# An antibody Fv against a tsetse fly chromo domain protein

The surface this antibody covers is mostly beta strand, a patch of aliphatic side chains and accessible backbone bordered by lysines and an acidic loop. It belongs to a chromo domain-containing protein from Glossina morsitans morsitans. All structures and binding outcomes here are computed, and none has been measured.

Target sequence: MDNKGGDEKDNKKSMGFDRGLEPSKILGAADFSGELMFIIKWKGCDEVDLVPAKEANIKCPQLVIQFYEKRLICHAPDDDKNTDGNENSAN

Starting Fv: VH: EVQLQQSGPELVKPGASVKISCKASGYSLTGFNINWVKQSHGKNLEWIGLISLDTGYTRYNQKFKGKATLTVDKSSRTAYMELLSLTSEDSAVYYCARSLPSQPMFDVWGAGTTVTVSS VL: DIQMTQTTSSLSASLGDRVTISCRASQDIELELHWYQQKPDGTVNLLIFYASLLSSGVPSRFSGSGSGTDYSLTISNLEQEDIATYFCQQTYSKPVTFGGGTKLEIK

Here is the predicted structure of the unmutated complex.
């Protein structure tokens, strides 16, 4: 009754860190059913995955730190929520 | 779950102003922005701007500066958009939609408010 | 401003078909591409975000792909409820911009 999710089927693409690829960038964060998830882009692959923050915090902590740093507002007026922390970098 | 409730349709004369509302209800883990989108004749969607429901911070599409003014009543969690000096080109359906600081896509939309400018 | 182009404005298909809707950006938008469904009654729902991630509650027959400037939305096993207009959106730079929409009809 378990294993219905196609965990190891070849047509079920490896996802997240199971791809065996190095993460290149965290594009954003999402609340997915009450769990914080990061949207991660991989080196050598044009696909993205939702990865639990608990896993990303362990497996790519420098990217997580960089993600949060870009969203911290230092000496900014009313952008302290860091909603526009992607100033012109994402352009 | 957040829901956005927009005010009813408006029939207005050229040269007048109109103010439409978007009330947020339901639980949100974080603060969020209300975006306003114009849809003309069931065609293209144009982003007008956003306002933070938590701080009142605004950002406008340059095309709509001077046409649209965004405000918020934080206590009622209601965003407003006022359209000034209306012409027939302002006749459209106007949507409000939520985005989060960490999620730039619009994950919750209001039902739309039809504004009809008739001579 | 980044221009988003959906060259197909209208598409007709049969139930059970597989359809693909294209969206092109005037510059690299680094996967910040989202898809929305607008039902005939005007209701708008997020389908896909960041090119390929399904929004909560969206059936798995919807999928998205692409990178750089070229993106697509695929609907497999087309159903009656899929009658709608589909819009792409970039959020890479402000102002955020939308494609012109692709209206899907079932014949």
């Amino acid at each position: 009754m378990d294993n219905k999710g196609g965990d190891e089927k070849d047509n079920k693409k490896s996802m997240g860190f199971d791809r065996g690829l190095e993460p290149s960038k965290i594009l954003g964060a999402a609340d997915f059913s009450g769990e914080l998830m990061f949207i991660i882009k991989w080196k050598g692959c044009d696909e993205v995955d939702l990865v639990p923050a608990k896993e990303a915090n362990i497996k790519c902590p420098q990217l997580v730190i960089q993600f949060y740093e870009k969203r911290l507002i230092c000496h900014a007026p009313d952008d302290d929520k860091n909603t526009d922390g992607n100033e012109n970098s994402a352009n | 779950e957040v829901q956005l409730q927009q005010s009813g349709p408006e029939l207005v004369k050229p040269g007048a102003s109109v103010k439409i509302s978007c009330k947020a209800s339901g639980y949100s883990l974080t603060g969020f922005n209300i975006n306003w989108v114009k849809q003309s004749h069931g065609k293209n969607l144009e982003w007008i701007g956003l306002i933070s429901l938590d701080t009142g911070y605004t950002r406008y599409n340059q095309k709509f500066k001077g046409k649209a003014t965004l405000t918020v009543d934080k206590s009622s969690r209601t965003a407003y958009m006022e359209l000034l000096s209306l012409t027939s080109e302002d006749s459209a359906v106007y949507y409000c939609a939520r985005s989060l600081p960490s999620q730039p896509m619009f994950d919750v939309w209001g039902a739309g408010t039809t504004v009809t400018v008739s001579s | 401003d980044i221009q988003m182009t959906q060259t197909t404005s209208s598409l007709s298909a049969s139930l059970g078909d597989r359809v693909t809707i294209s969206c092109r950006a005037s510059q690299d938008i680094e996967l910040e591409l989202h898809w929305y469904q607008q039902k005939p009654d005007g209701t708008v729902n997020l389908l896909i975000f960041y090119a390929s991630l399904l929004s909560s509650g969206v059936p798995s027959r919807f999928s998205g792909s692409g990178s750089g400037t070229d993106y697509s939305l695929t609907i497999s096993n087309l159903e009656q409820e899929d009658i709608a207009t589909y819009f792409c959106q970039q959020t890479y730079s402000k102002p955020v911009t939308f494609g012109g929409g692709t209206k899907l009809e079932i014949k």

Heavy- and light-chain residues carry the prefixes H: and L:, numbered sequentially along each chain rather than by an antibody scheme. Residues without a prefix are the target's.

At the start, L:F49, L:Y50 and L:L53 cover the patch around L27, I39, V48 and L50. L:E30 forms a salt bridge with K25, L:S67 hydrogen-bonds to D46, and CDR-H3 lies against A29 and A30. Each trial is built on, and compared with, the best design so far, which I call the template.

## The loops facing the strands

Trial 1, H:S102G/L:L31D/L:L53K, comes out behind in the prediction. The model cannot place this variant reliably, so we have only the old contacts to reason from. H:S102 hydrogen-bonds to the A29 backbone, L:L31 rests against K41, and L:L53 lies among I39, V48, D49 and L50. Removing a hydroxyl and charging two greasy positions could each do harm, and their effects cannot be separated. The starting design remains the template.

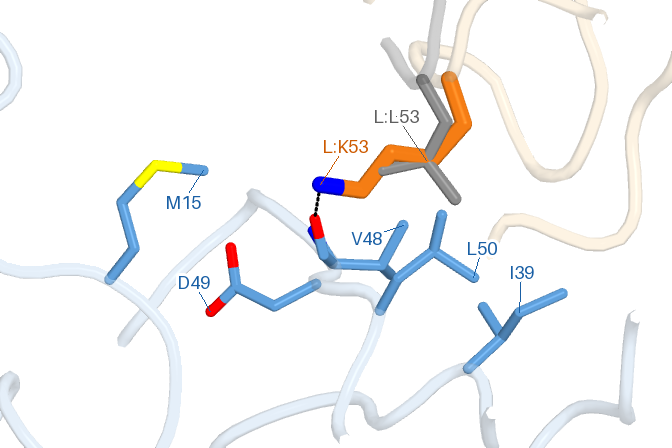
L:L53K beside M15, I39, V48, D49 and L50, with the old side chain in gray, the new one in orange and target residues in blue. Dashes in these pictures mark polar contacts in a single prediction; the description keeps to bonds found in a majority of the models.

With L:L31Y/L:S52N in trial 2, predicted affinity rises sharply. Where the CDR-L1 leucine reaches only K41, the tyrosine ring spreads across L27, K41, D46 and V48. In CDR-L2, a serine that just grazes V48 becomes an asparagine that leans on E47 and hydrogen-bonds to the V48 backbone. The binder shifts, and L:F49 loses I39. Both longer side chains plausibly fill unused space, and the pair goes into the template.

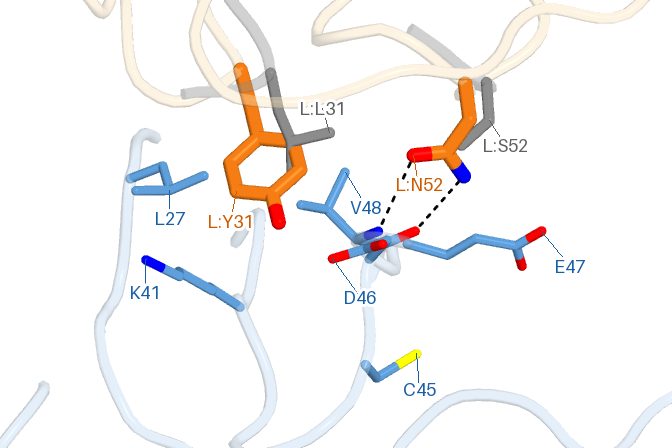
L:L31Y/L:S52N with L27, K41 and the stretch from C45 to V48.

Trial 3 makes H:Q103N in CDR-H3 and comes out ahead in the prediction. The amide, now one methylene shorter, keeps the contact with A30 and adds a hydrogen bond to the D31 backbone. That bond may help, though the pose also moves, so it need not be the whole explanation. The asparagine is carried forward.

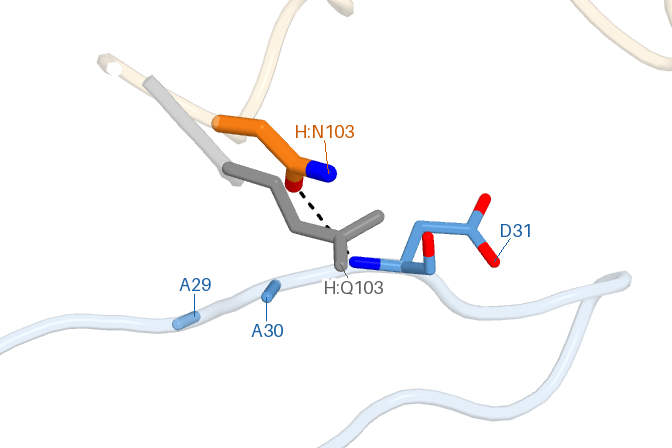
H:Q103N beside A29, A30 and D31.

## CDR-L1 and the light-chain framework

Predicted affinity falls in trial 4, with L:E30F. The glutamate's salt bridge to K25 disappears, and in the shifted pose the phenylalanine merely brushes L27. I infer that a ring finds too little to cover here to repay the lost charge pair. The template keeps its glutamate.

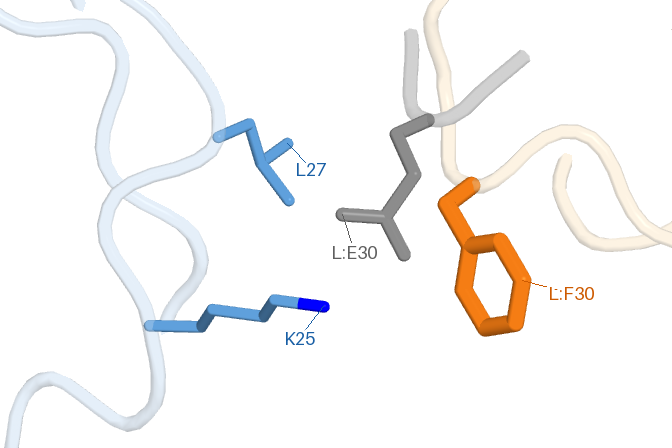
L:E30F near K25 and L27.

Trial 5, L:F49V, comes out far behind in the prediction, with no dependable binding pose. Although it is a framework residue, L:F49 sits directly against the target's F32 and L50. Valine is also hydrophobic but much shorter, and probably cannot span that space. This single mutation makes a good case for keeping the ring.

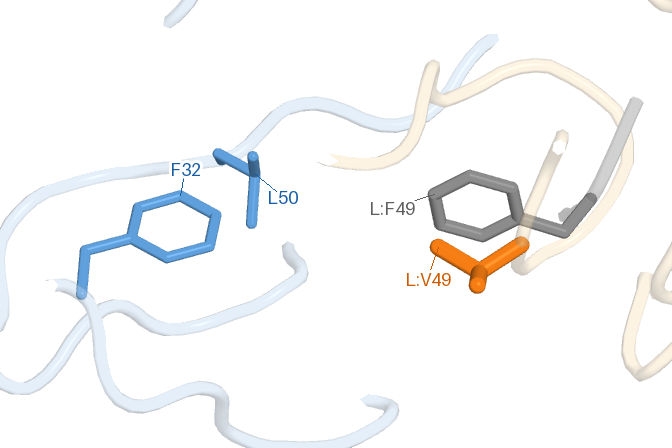
L:F49V with the target's F32 and L50.

## CDR-H2 together with the light-chain loops

In trial 6, H:R59K/L:Y31N/L:Y50F, predicted affinity falls steeply. L:N31 hydrogen-bonds to K41 and the D46 backbone and still touches V48, but it gives up the ring's broad coverage, including L27. L:F50 keeps I39 and adds L27, while H:K59 loses the arginine's faint contact with D80 and N82. The binder moves, and H:N103 leaves A30. I suspect the missing ring most, but the firmer lesson is that new hydrogen bonds do not guarantee a better interface. The template is unchanged.

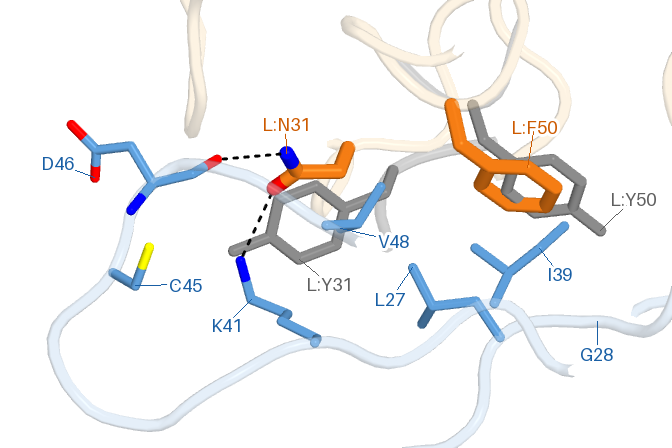
L:Y31N/L:Y50F among L27, I39, K41, D46 and V48.

Trial 7 combines H:R59K/L:E30K/L:L53Q and lands far behind in the prediction. No trustworthy complex emerges. On the template's geometry, L:K30 would face K25 with a like charge, and L:Q53 would bring a polar amide into the leucine's largely hydrophobic seat. Either could outweigh the change at the peripheral H:R59. None of these mutations is kept.

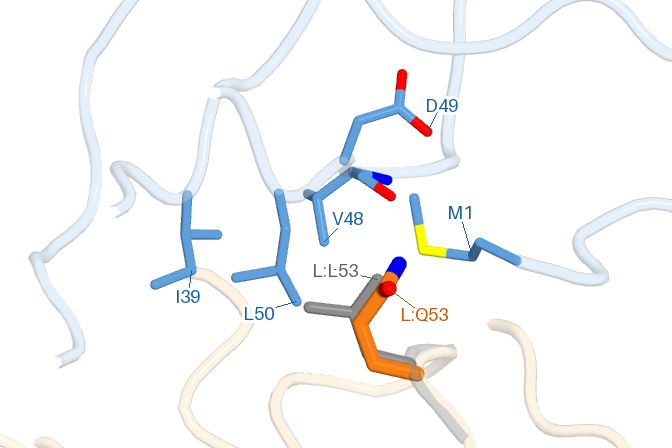
L:L53Q near I39, V48, D49 and L50, with the variant laid onto the earlier design's pose.

H:G56F/L:Y31M, in trial 8, also brings a large fall in predicted affinity. Neither residue at H:56 holds a steady contact with the target. The methionine lies along D46, E47 and V48 but abandons L27 and K41. As the pose shifts, H:N103 trades A30 and D31 for a hydrogen bond to the A29 backbone, H:S102 bonds there too, and L:F49 regains I39. A flexible chain seems a poor substitute for the flat ring, though replacing the glycine could also strain CDR-H2. The template stands.

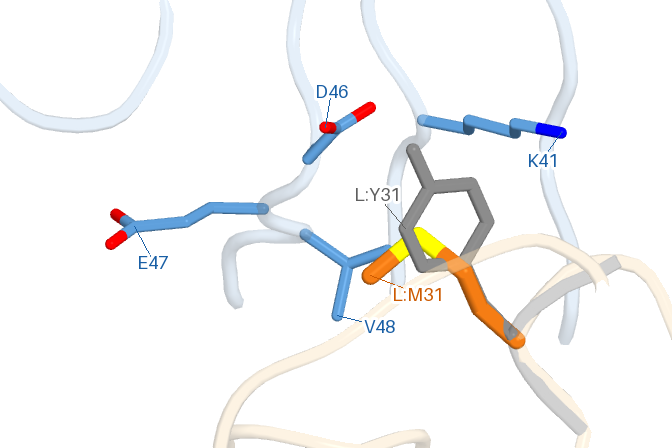
L:Y31M with K41, D46, E47 and V48, the old binder laid onto the new pose.

## CDR-H1 and CDR-H2

Trial 9, H:T58H, comes out about level in the prediction. The threonine only skims K81, and the histidine finds no lasting partner. With a shift in pose, H:S102 gains a backbone-to-backbone hydrogen bond with A29 while H:N103 loses its bond to D31. Position H:58 appears to contribute little, and the mutation is not adopted.

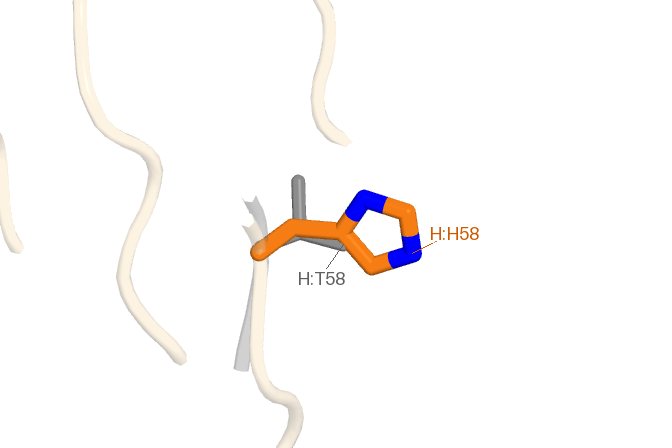
H:T58H, with the old binder laid onto the new pose and no target residue near enough to draw.

Predicted affinity is essentially unchanged by H:L29Y/H:T58S in trial 10. The CDR-H1 tyrosine keeps the leucine's contact with G34 and extends to D31, the serine lets go of K81, and the pose shifts. The added contact brings no net benefit, perhaps because it lies at the rim of the site. The template stays as it is.

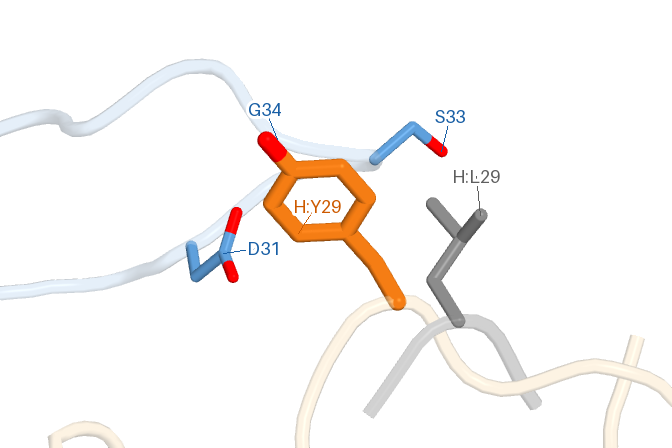
H:L29Y beside D31, S33 and G34.

## CDR-L2 and its neighbors

Trial 11, H:R59V/L:E30F/L:L53V, falls far behind in the prediction and yields no convincing pose. It repeats the loss of the K25 salt bridge, which is costly by itself, and removes an arginine that hardly reaches the target. It also shortens L:L53 to a beta-branched residue that may not stretch from I39 to L50. All three mutations are dropped.

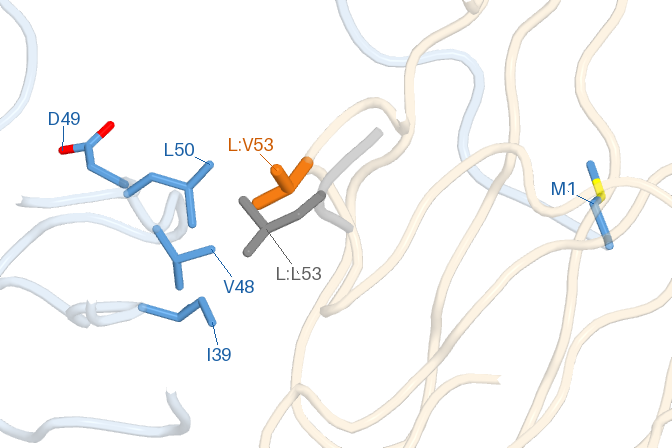
L:L53V near I39, V48, D49 and L50.

For L:Y31N/L:L53W in trial 12, predicted affinity again falls a long way. The model cannot settle on a placement, so any explanation is tentative. The asparagine removes the ring that covers K41 and V48, while tryptophan may be too bulky for the space the leucine occupies. The template retains both residues.

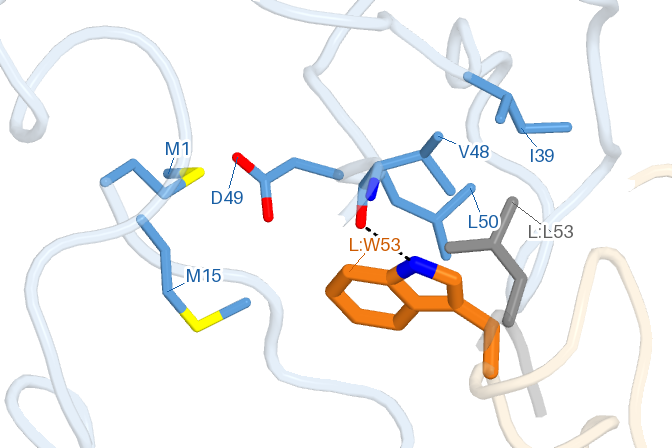
L:L53W near M15, I39, V48, D49 and L50.

Trial 13 makes L:Y31I/L:Y50W/L:L53Y and comes out far behind in the prediction, also without a reliable complex. L:Y50 and L:L53 both rest on I39, so enlarging them together could crowd that spot just as isoleucine reduces the coverage at L:31. Hydrophobic character alone does not seem to be enough without a matching shape. Nothing is carried forward.

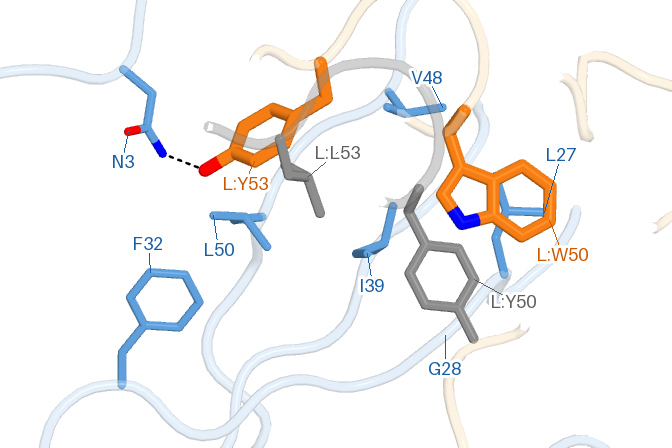
L:L53Y/L:Y50W around L27, F32, I39, V48 and L50.

## CDR-L1 and CDR-L3

Trial 14, L:Y31F/L:E32Y/L:K94Y, comes out ahead in the prediction. L:F31 still covers K41, D46 and V48, suggesting that the hydroxyl is dispensable. The other two mutations replace charged residues that have no stable contact. L:Y32 hydrogen-bonds to the L27 backbone and sits against L27 and N91. L:Y94 lies along N88, S89 and A90 in the target's C-terminal tail, with a backbone-to-backbone bond to N88.

The pose adjusts, so that H:R59 bonds to the E87 backbone and H:S102 to that of A29, while H:N103 releases D31. The wider footprint probably explains the gain, though no one mutation can claim it. All three enter the template.

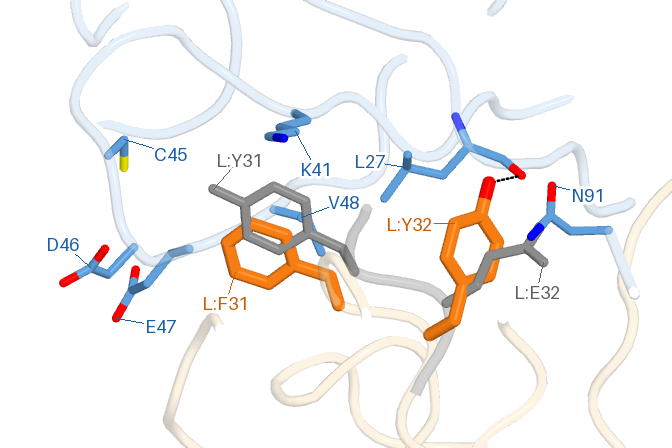
L:Y31F/L:E32Y with L27, K41, D46, V48 and N91.

With L:E30Y/L:Y94S in trial 15, predicted affinity falls sharply. L:Y30 forfeits the K25 salt bridge for a glancing touch on L27, and L:S94 no longer holds the tail. In the altered pose, H:R59 loses E87, and both H:P104 and L:Y32 lose N91. The tyrosine at L:94 may therefore support neighboring contacts, but the lost salt bridge likely shares the blame. The template is retained.

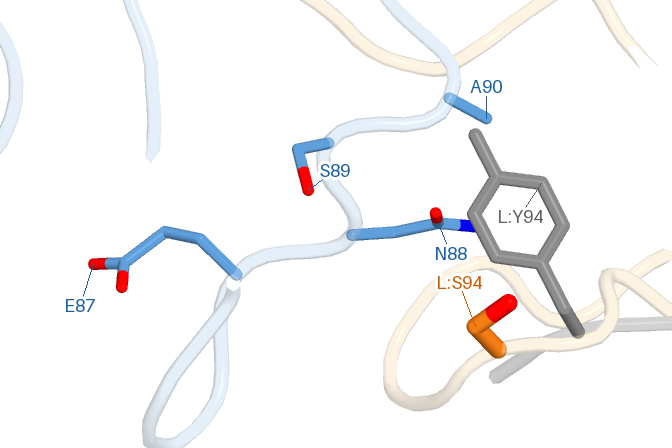
L:Y94S beside E87, N88, S89 and A90.

## CDR-H3 and the lysine edge

Predicted affinity rises in trial 16, with H:Y57D/H:S102T/H:N103L. H:T102 preserves the serine's hydrogen bonds to the A29 backbone and, one methyl larger, nestles against A29 and the helix residue F67. H:L103 exchanges a hydrogen bond to A29 for nonpolar contact with A30 and F32, so a polar side chain is not required there. Position H:57 has no persistent contact before or after. Closer CDR-H3 packing is the likely cause, and the three mutations are kept together.

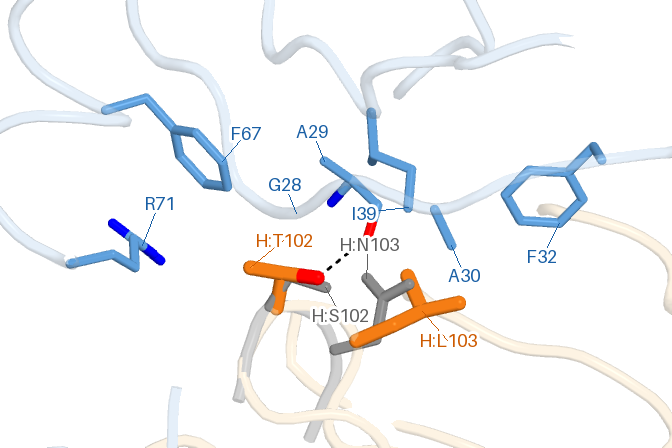
H:S102T/H:N103L among A29, A30, F32, F67 and R71.

Trial 17, L:E30D, comes out about even in the prediction. The shorter acid gives up K25 but settles against K41 and forms a salt bridge there instead. Either lysine apparently serves as a partner, and the template keeps the glutamate.

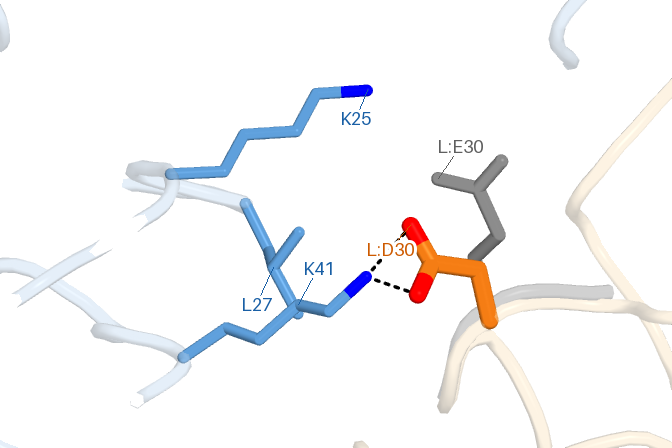
L:E30D with K25, L27 and K41.

## What the target wants

The best design is the one from trial 16, far ahead of the start in predicted affinity and with a confidently modeled interface. It carries H:Y57D/H:S102T/H:Q103L and L:L31F/L:E32Y/L:S52N/L:K94Y.

Final Fv: VH: EVQLQQSGPELVKPGASVKISCKASGYSLTGFNINWVKQSHGKNLEWIGLISLDTGDTRYNQKFKGKATLTVDKSSRTAYMELLSLTSEDSAVYYCARSLPTLPMFDVWGAGTTVTVSS VL: DIQMTQTTSSLSASLGDRVTISCRASQDIEFYLHWYQQKPDGTVNLLIFYANLLSSGVPSRFSGSGSGTDYSLTISNLEQEDIATYFCQQTYSYPVTFGGGTKLEIK

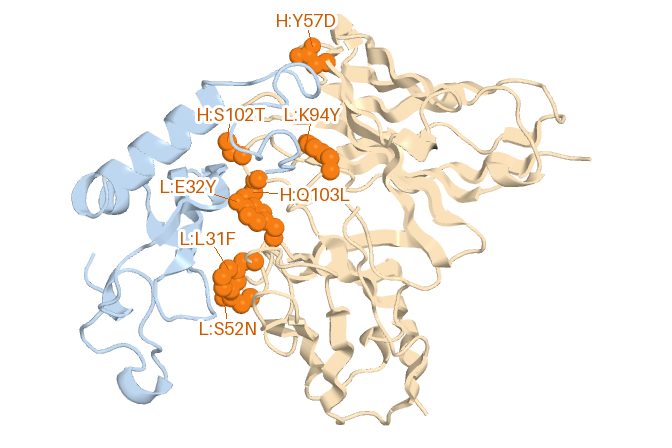
The final complex, with the target in pale blue, the binder in pale orange and side chains that differ from the start as orange spheres.

The predictions favor well-fitted hydrophobic cover of the strands. That means an aromatic ring at L:31 over K41 and V48, phenylalanine at L:49 against F32, tyrosine at L:50 on L27 and I39, and leucine at L:53 between I39 and L50. At the border they favor an acid at L:30 paired with K25 or K41, and the leading design has asparagine at L:52 reaching the V48 backbone.

They also favor tyrosines at L:32 and L:94, which engage L27 and the C-terminal tail, and a CDR-H3 that bonds to A29 through a small hydroxyl-bearing residue at H:102 while leucine at H:103 covers A30 and F32. These preferences come from combined mutations, so their individual shares are uncertain.

The clearest things to avoid are shrinking L:F49 and trading the acid at L:30 for a ring, since each lowers predicted affinity by itself. Every trial that removes the ring at L:31 or replaces L:L53 also falls behind, though always alongside other mutations. The changes tried at H:29 and H:58 make little predicted difference.